# Side-chain swaps in an antibody Fv directed at a Xanthomonadales DUF4440 protein

Target, a DUF4440 domain-containing protein: MTTRAEILELERAFWQAMVDQQPTKAAALLPEKASMVSMYGVHHFSPAEYVAMAEQGTARVTGFSFSDEEVFFPIDDVAILTYKVRQNFEVDGKPQEMICFDSTTWAKRDGKWLAAAHTETPAQQGKPA

Starting Fv: VH: QVQLQQSGPELVRPGASVKMSCKASGYNLAGIYIHWVKQRPGQALEWIGMIFPFFEEATLNQKFRGKATLNVDKSSNTAYMQLSSLTSEDSAVYYCARWVFALDYWGQGTTLTVSS VL: DIQMTQSPASLSASVGETVTITCRASENIGNFLTWYQQKQGKSPQLLVYNANNLAEGVPSRFSGSGSGTQFSLKINSLQPEDFGGYFCQHFENASSTFGGGTKLEVK

Structure prediction before any mutation:
Amino acid sequence: MTTRAEILELERAFWQAMVDQQPTKAAALLPEKASMVSMYGVHHFSPAEYVAMAEQGTARVTGFSFSDEEVFFPIDDVAILTYKVRQNFEVDGKPQEMICFDSTTWAKRDGKWLAAAHTETPAQQGKPA
Amino acid sequence: QVQLQQSGPELVRPGASVKMSCKASGYNLAGIYIHWVKQRPGQALEWIGMIFPFFEEATLNQKFRGKATLNVDKSSNTAYMQLSSLTSEDSAVYYCARWVFALDYWGQGTTLTVSS
Amino acid sequence: DIQMTQSPASLSASVGETVTITCRASENIGNFLTWYQQKQGKSPQLLVYNANNLAEGVPSRFSGSGSGTQFSLKINSLQPEDFGGYFCQHFENASSTFGGGTKLEVK
Repeated sequence: MTTRAEILELERAFWQAMVDQQPTKAAALLPEKASMVSMYGVHHFSPAEYVAMAEQGTARVTGFSFSDEEVFFPIDDVAILTYKVRQNFEVDGKPQEMICFDSTTWAKRDGKWLAAAHTETPAQQGKPA
Repeated sequence: QVQLQQSGPELVRPGASVKMSCKASGYNLAGIYIHWVKQRPGQALEWIGMIFPFFEEATLNQKFRGKATLNVDKSSNTAYMQLSSLTSEDSAVYYCARWVFALDYWGQGTTLTVSS
Repeated sequence: DIQMTQSPASLSASVGETVTITCRASENIGNFLTWYQQKQGKSPQLLVYNANNLAEGVPSRFSGSGSGTQFSLKINSLQPEDFGGYFCQHFENASSTFGGGTKLEVK
């Protein structure tokens, strides 16, 4: 029953919750242990830790757009989404923009899809267009 | 408005330990990496490591493992670095700086003199 | 480990001249290269991030260029306040390396 479009809708809902500054809404899509892997390293966190971090940070996402989206289901209860994202955010009230290559592993537990792992790699070769 | 205020100069004997501070103001320390950098007189900058204050997760340059320990106190908005088993090679200015795409704000530096 | 080779180590120039400082990475680092200025006795200050983006408040006579393994910082029409130290930095994969630095001195 879960389709590519439904996984993309969940991913967009997480990003939209970040834009809307509703971290509890984003955290509702996280399992008790989620991971983030980026150029800064590896982080593991709970939904409560995510909310606390989001509420205390000085950087916030202000916009996003996806492209090159691919979704596949290696097994029925696991979806892997990969995409390119143009993200806008603010640090100290100053706008920034970054293009990244991202992935999210969505896993279904007790009838609910949760974002178990996310990776983000900045695009190479100068400032994103 | 964003400032990193470091603790004052330290004069210590070889074999001792020292703990220096880096107090952030104008923003919340918790969500932004703090890096630590060493500079001996007339020398290049040398990266010691970084810490993500919210999780207190530190990553050290291999050269400084066993020498440096990075900590934070989120309630006082302050990062700390401890240097142990001091030798004359540890005499340097030590900087803290925050990372947002680059080290955009630096502390004024803490001068450490290890005198035998 | 990525090594950053900065050249020249020192450079003498007069006010009004144009100078170029280079930084070479031991492997492809994309655009993850930063430039800092450090005046005598002071902490470093950010000049350029991601190879070619000027930091806020940096005069337009500064420019960064390059990608991959070869990077340059150019200072057009040197001013008296431009003399001092310059360092490149790479940060990626939870690790950082600084270049050896360039001392820019008045001739």

At the starting site, heavy CDR-H2 lays phenylalanines against a target helix around Met53. Both chains meet the target loop bearing Met39 and Tyr40, CDR-H3 reaches target Phe89, Val91 and Asp92, and CDR-L1 lies beside the target tail near Pro122.

Residues labelled heavy or light belong to the antibody and are numbered sequentially along each chain. All structures and binding outcomes here are computed, and none is measured. Each design is compared with the incumbent, the best so far, initially the starting Fv.

1. If the starting Fv is edited by light Gly30Leu, it is predicted to bind less strongly. The glycine in CDR-L1 only grazes target Gln124, and the leucine design cannot be placed reliably. Leucine adds bulk and restricts the backbone, but the contacts do not show whether either matters. The swap is dropped.

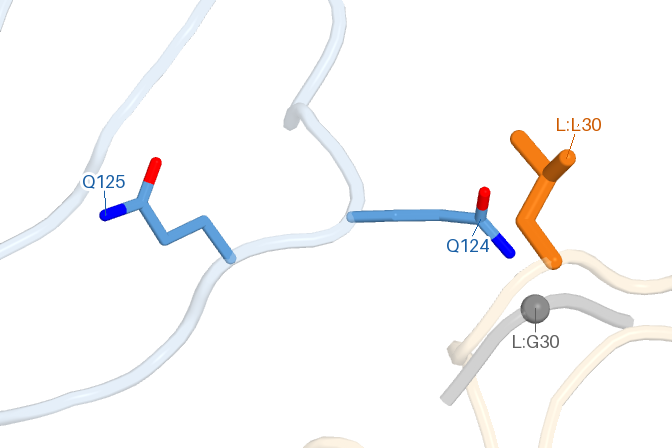
Light Gly30Leu beside target Gln124 and Gln125, with the old side chain gray, the new one orange and target residues blue. Dashes in these pictures mark polar contacts in a single prediction; only those that persist from model to model count as bonds in the text.

2. Once heavy Ile32His is introduced, the modelled interaction weakens sharply. The isoleucine in CDR-H1 makes marginal contact with target Thr58, and no dependable complex emerges with histidine. A polar ring may be a poor substitute for an aliphatic side chain here, so isoleucine stays.

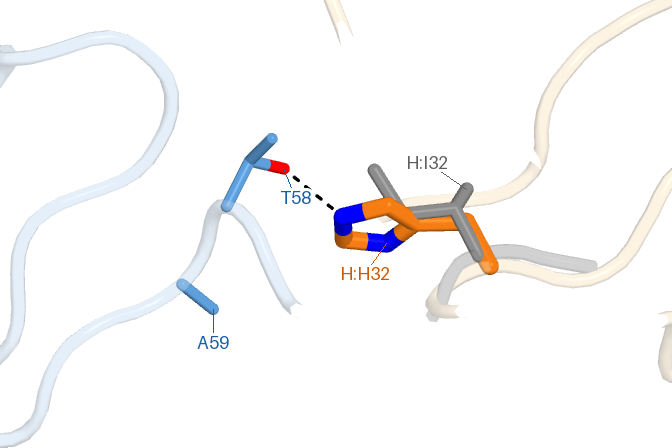
Heavy Ile32His near target Thr58 and Ala59.

3. Heavy Arg98Phe is evaluated for its effect on binding, and the prediction is unfavorable. This CDR-H3 arginine forms a salt bridge with target Asp92, which phenylalanine cannot reproduce. The new pose is uncertain, but the missing charge is a likely cause, particularly with acidic heavy Asp104 also close to Asp92. Arginine is retained.

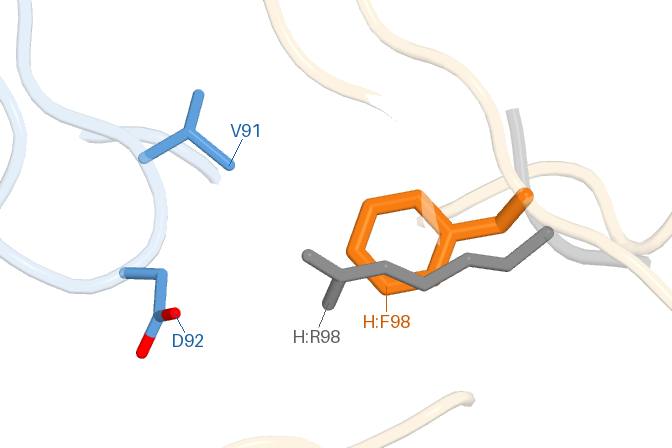
Heavy Arg98Phe near target Val91 and Asp92.

4. With heavy Phe101Tyr/light Asn28Leu/light Asn31Phe in place, predicted binding is weaker than for the incumbent. Heavy Phe101 rests against target Phe89, Gln96 and Met98, while light Asn28 brushes Gln124 and light Asn31 skims Ala123 through Gly126. The design adds a hydroxyl at a largely nonpolar patch and two hydrophobic groups beside a polar tail. Its pose is unresolved and no single swap can be blamed; all are discarded.

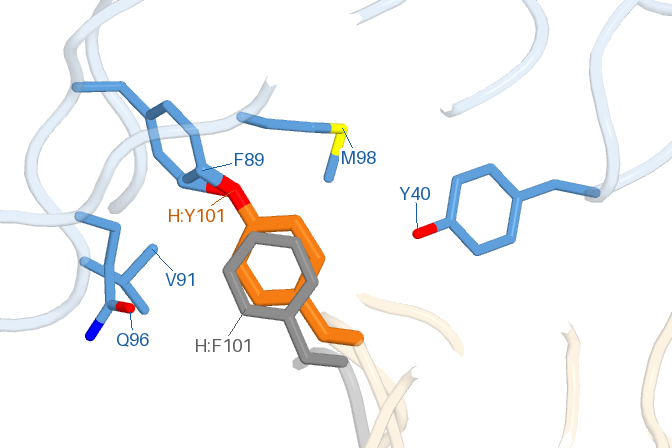
Heavy Phe101Tyr among target Tyr40, Phe89, Val91, Gln96 and Met98.

5. If the incumbent is edited by heavy Phe55Glu/heavy Val100Thr/light Tyr49Gln, it is expected to bind much less strongly. Heavy Phe55 covers target Phe45, Glu49 and Met53, heavy Val100 meets Val91, and framework residue light Tyr49 just reaches Gln96. No trustworthy pose results. Reduced nonpolar surface and a new acid near Glu49 are plausible costs, though they cannot be separated. The incumbent stands.

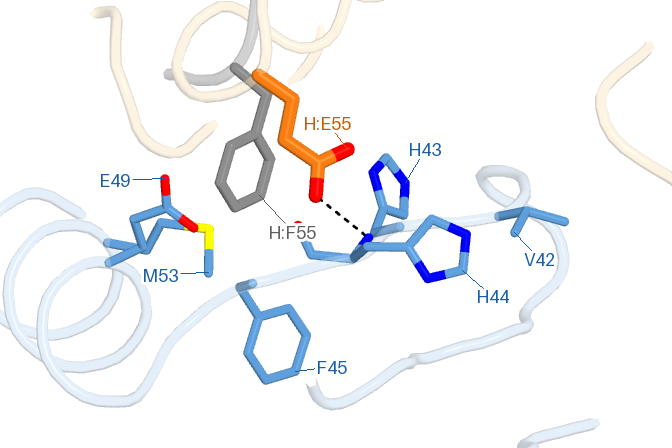
Heavy Phe55Glu near target His43, Phe45, Glu49 and Met53.

6. Once heavy Trp99Phe/light Asn31Ile/light Phe91Leu is introduced, the computed interaction weakens greatly, and the design is set aside. In the incumbent, heavy Trp99 both lies against and hydrogen-bonds to target Tyr40, light Phe91 contacts Met39 and Tyr40, and light Asn31 skirts the tail. The edited complex is too uncertain to read. Two aromatic residues around Tyr40 shrink at once, and one loses its hydrogen-bond donor, but the light Asn31 swap may also contribute.

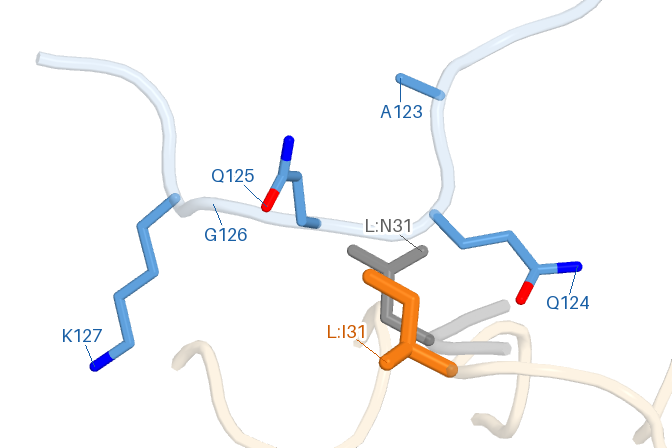
Light Asn31Ile alongside target Ala123 through Lys127.

7. Light Asn52Trp is evaluated, and its predicted effect on binding is favorable. The CDR-L2 asparagine has no lasting target contact, whereas tryptophan spreads across Gln125, Gly126, Lys127 and Pro128. Its broad ring probably suits the exposed backbone and proline of this tail. Elsewhere, heavy Ile32 settles against Thr58 and heavy Met50 against Tyr40, while heavy Tyr33 loses its hydrogen bond to the Tyr40 backbone. This design becomes the incumbent.

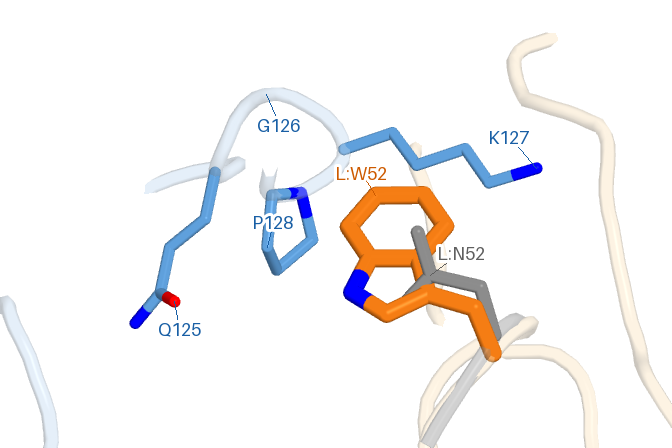
Light Asn52Trp beside target Gln125 through Pro128.

8. With light Phe32Leu in place, predicted binding is far weaker than for the incumbent. The CDR-L1 phenylalanine sits against target Pro122, a common ring-to-ring pairing, and the leucine design finds no reliable pose. In this background the smaller side chain may leave the tail too little support. The swap is not adopted.

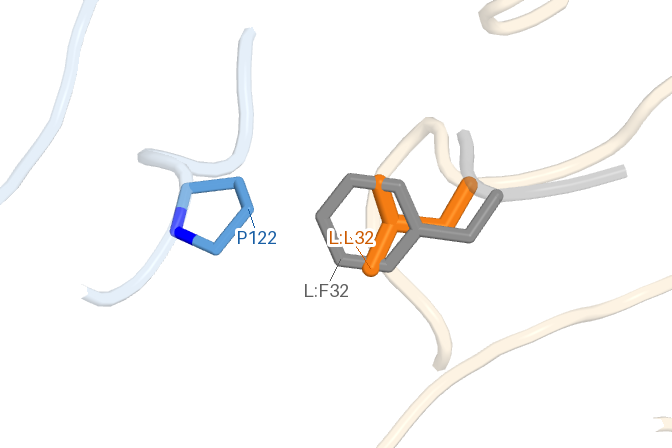
Light Phe32Leu next to target Pro122.

9. If the incumbent is edited by heavy Ile32Leu/light Gly30Leu/light Asn53Gly, it is predicted to bind much more strongly. Heavy Leu32 keeps the Thr58 contact, light Leu30 now rests against Gln124, and light position 53 has no persistent contact before or after. Light Asn31 gains a hydrogen bond to the Gln125 backbone, heavy Ala30 reaches Gln56, and heavy Phe101 exchanges Gln96 for Met39. The contact of heavy Met50 with Tyr40 and the backbone bond from light Asn93 to Met39 disappear. All three swaps are carried forward, with none individually credited. Light Gly30Leu was unfavorable alone in design 1, so either its surroundings now suit it or the other swaps outweigh its cost.

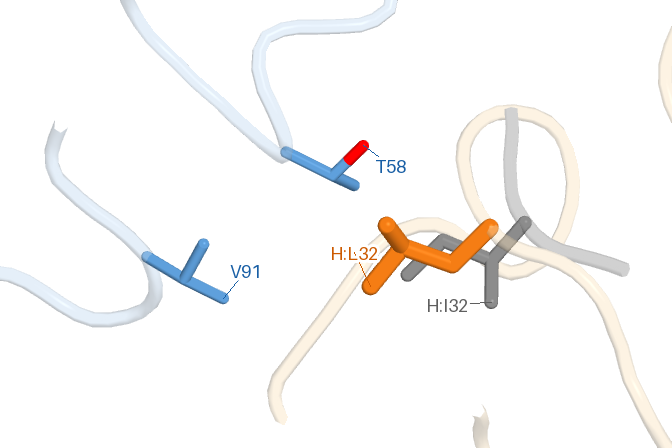
Heavy Ile32Leu near target Thr58 and Val91.

10. Once heavy Phe101Ile is introduced, the modelled interaction persists at about the same strength. Phenylalanine presses against target Met39, Phe89 and Met98; isoleucine only brushes Phe89, Gln96 and Met98. Heavy Tyr105 gains a hydrogen bond to Lys94, which might offset this and the contacts lost by heavy Phe55 and light Leu30. The ring appears dispensable here, but with no gain the incumbent keeps it.

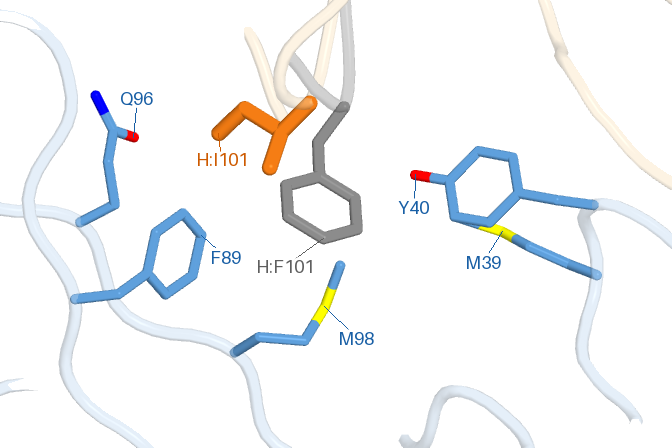
Heavy Phe101Ile among target Met39, Tyr40, Phe89, Gln96 and Met98.

11. Light Ala94Gly is evaluated for its effect on binding, and the prediction is strongly unfavorable. Both residues make a backbone-to-backbone hydrogen bond with target Met39, but only alanine also contacts Tyr40. Removing the methyl group probably leaves a gap and loosens CDR-L3. Heavy Phe101 also leaves Met39 and light Phe32 leaves Gln125, while new heavy-chain contacts with His43, Glu49 and Gln96 apparently fail to compensate. Alanine stays.

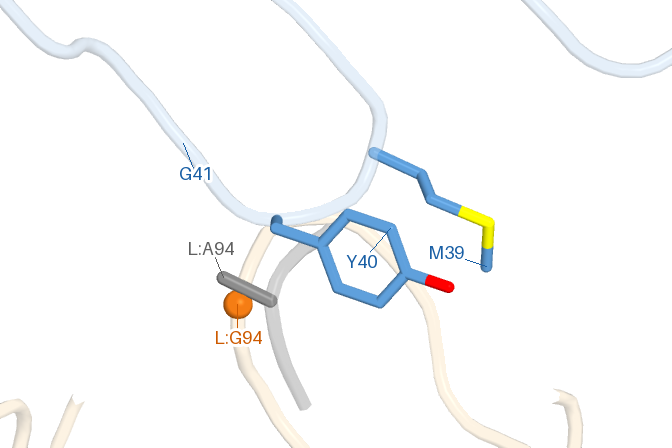
Light Ala94Gly against target Met39, Tyr40 and Gly41.

12. With light Phe32Leu in place on the current background, predicted binding is stronger than for the incumbent. Phenylalanine contacts target Pro122, Ala123 and Gln125; leucine holds Pro122, and neighboring light Leu30 takes up Ala123. Heavy Phe55 loses a contact with His43. The same swap was strongly unfavorable in design 8, and only the three swaps of design 9 separate the two backgrounds. One inference is that light Leu30 now shares the support of the tail, so a smaller neighbor fits better. This design is the new incumbent.

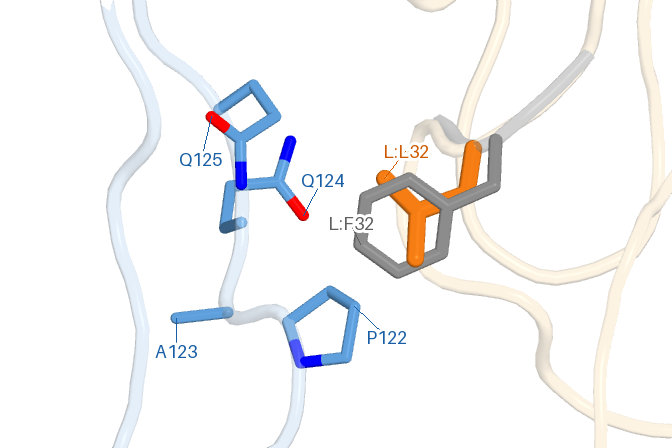
Light Phe32Leu beside target Pro122 through Gln125.

13. If the incumbent is edited by light Asn31Asp, it is expected to bind more strongly. Asparagine lies against target Gln124 and Gln125 and hydrogen-bonds to the Gln125 backbone. Aspartate preserves all of this and adds hydrogen bonds to Gln124 and the Gly126 backbone. A carboxylate, with two accepting oxygens, seems well matched to the amide donors along this stretch. The swap is kept.

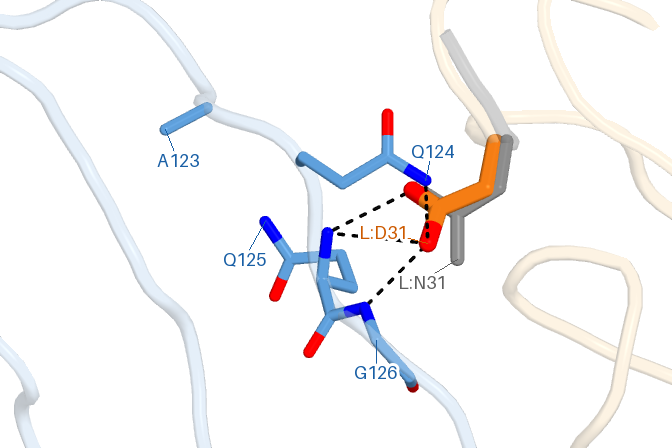
Light Asn31Asp alongside target Ala123 through Gly126.

14. Once light Phe91Ile is introduced, the computed interaction weakens. The CDR-L3 phenylalanine contacts target Met39 and Tyr40, whereas isoleucine scarcely reaches Met39. The surroundings rearrange: heavy Trp99 loses its hydrogen bond to Tyr40 and meets Met39, while heavy Tyr33 and Val100 form new bonds to Tyr40. Heavy Phe101 and light Leu30 each lose a contact. The aromatic ring probably fills this space better than a short branched chain, and it is retained.

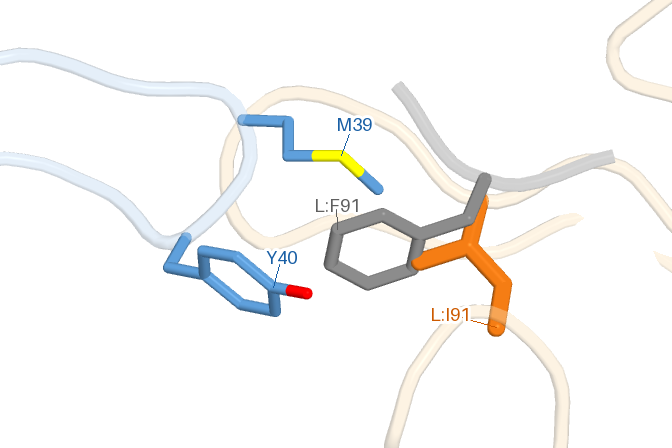
Light Phe91Ile near target Met39 and Tyr40.

15. Heavy Tyr105His is evaluated, and its predicted effect on binding is neutral. Tyrosine makes only glancing contact with target Asp92 and Lys94, and histidine with Asp92 alone. This edge of CDR-H3 seems to contribute little with either ring, and the incumbent is unchanged.

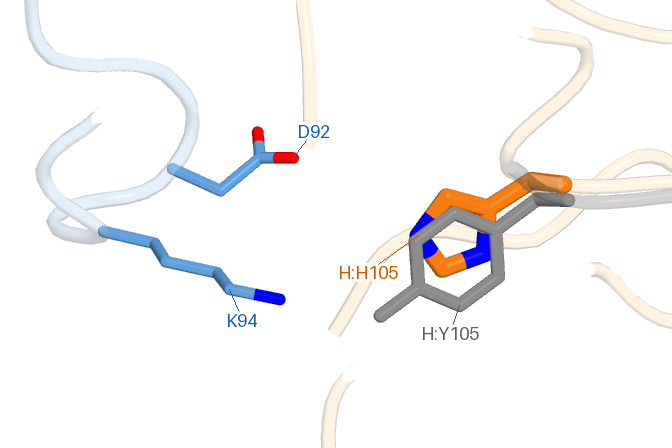
Heavy Tyr105His near target Asp92 and Lys94.

16. With heavy Asn28Asp in place, predicted binding is about the same as for the incumbent. The CDR-H1 asparagine hydrogen-bonds to target Gln56 and, through a backbone bond, to Thr58; aspartate merely grazes both. These bonds may be worth little because water can replace them at the rim of the site. Asparagine remains.

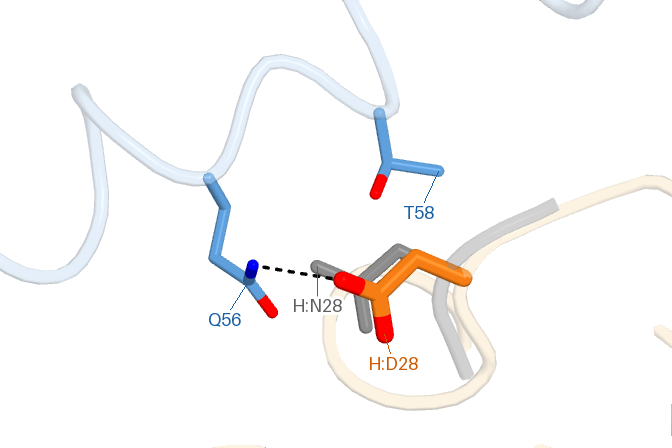
Heavy Asn28Asp near target Gln56 and Thr58.

17. If the incumbent is edited by heavy Arg98His, it is predicted to bind much less strongly. Histidine gives up the salt bridge to target Asp92 and only just reaches Thr58. Heavy Trp99 loses both its hydrogen bond and its packing with Tyr40, and heavy Asn28 its bond to Gln56, although new contacts form with Val91, Asp92 and Gln96. Together with design 3, this suggests that arginine's length and charge help hold CDR-H3 in position. The swap is rejected.

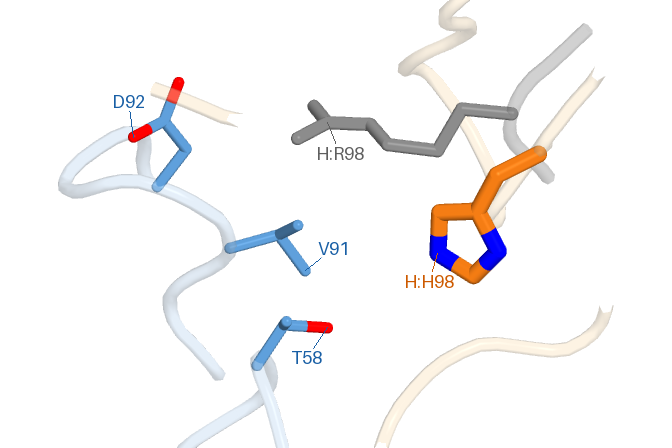
Heavy Arg98His near target Thr58, Val91 and Asp92.

The best design overall is design 13, carrying heavy Ile32Leu and light Gly30Leu/Asn31Asp/Phe32Leu/Asn52Trp/Asn53Gly. Its modelled interface is confident, and it is predicted to bind far more strongly than the starting Fv.

Final Fv: VH: QVQLQQSGPELVRPGASVKMSCKASGYNLAGLYIHWVKQRPGQALEWIGMIFPFFEEATLNQKFRGKATLNVDKSSNTAYMQLSSLTSEDSAVYYCARWVFALDYWGQGTTLTVSS VL: DIQMTQSPASLSASVGETVTITCRASENILDLLTWYQQKQGKSPQLLVYNAWGLAEGVPSRFSGSGSGTQFSLKINSLQPEDFGGYFCQHFENASSTFGGGTKLEVK

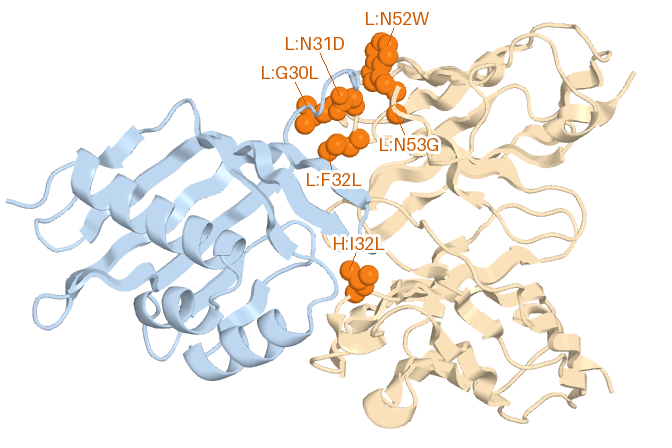
The final complex, with the target pale blue, the binder pale orange and side chains that differ from the start as orange spheres.

The predictions favor a binder that preserves its hold on target Met39, Tyr40 and Asp92. That means an aromatic ring at light 91, alanine's methyl group at light 94 and arginine at heavy 98. Heavy Trp99 on Tyr40, heavy Val100 on Val91 and the CDR-H2 phenylalanines around Met53 also carry the modelled interface, though none was changed alone. An aliphatic residue at heavy 32 is preferred to histidine.

The clearest predicted gains lie along the target tail from Pro122 to Pro128: a broad aromatic at light 52, a carboxylate at light 31, and leucine at light 32 once light Leu30 and its accompanying swaps are present. Heavy 28, 101 and 105 each tolerate a swap without benefit. The predictions argue against removing the charge opposite Asp92, trimming side chains around Tyr40, or assuming that a CDR-L1 swap behaves alike in every background.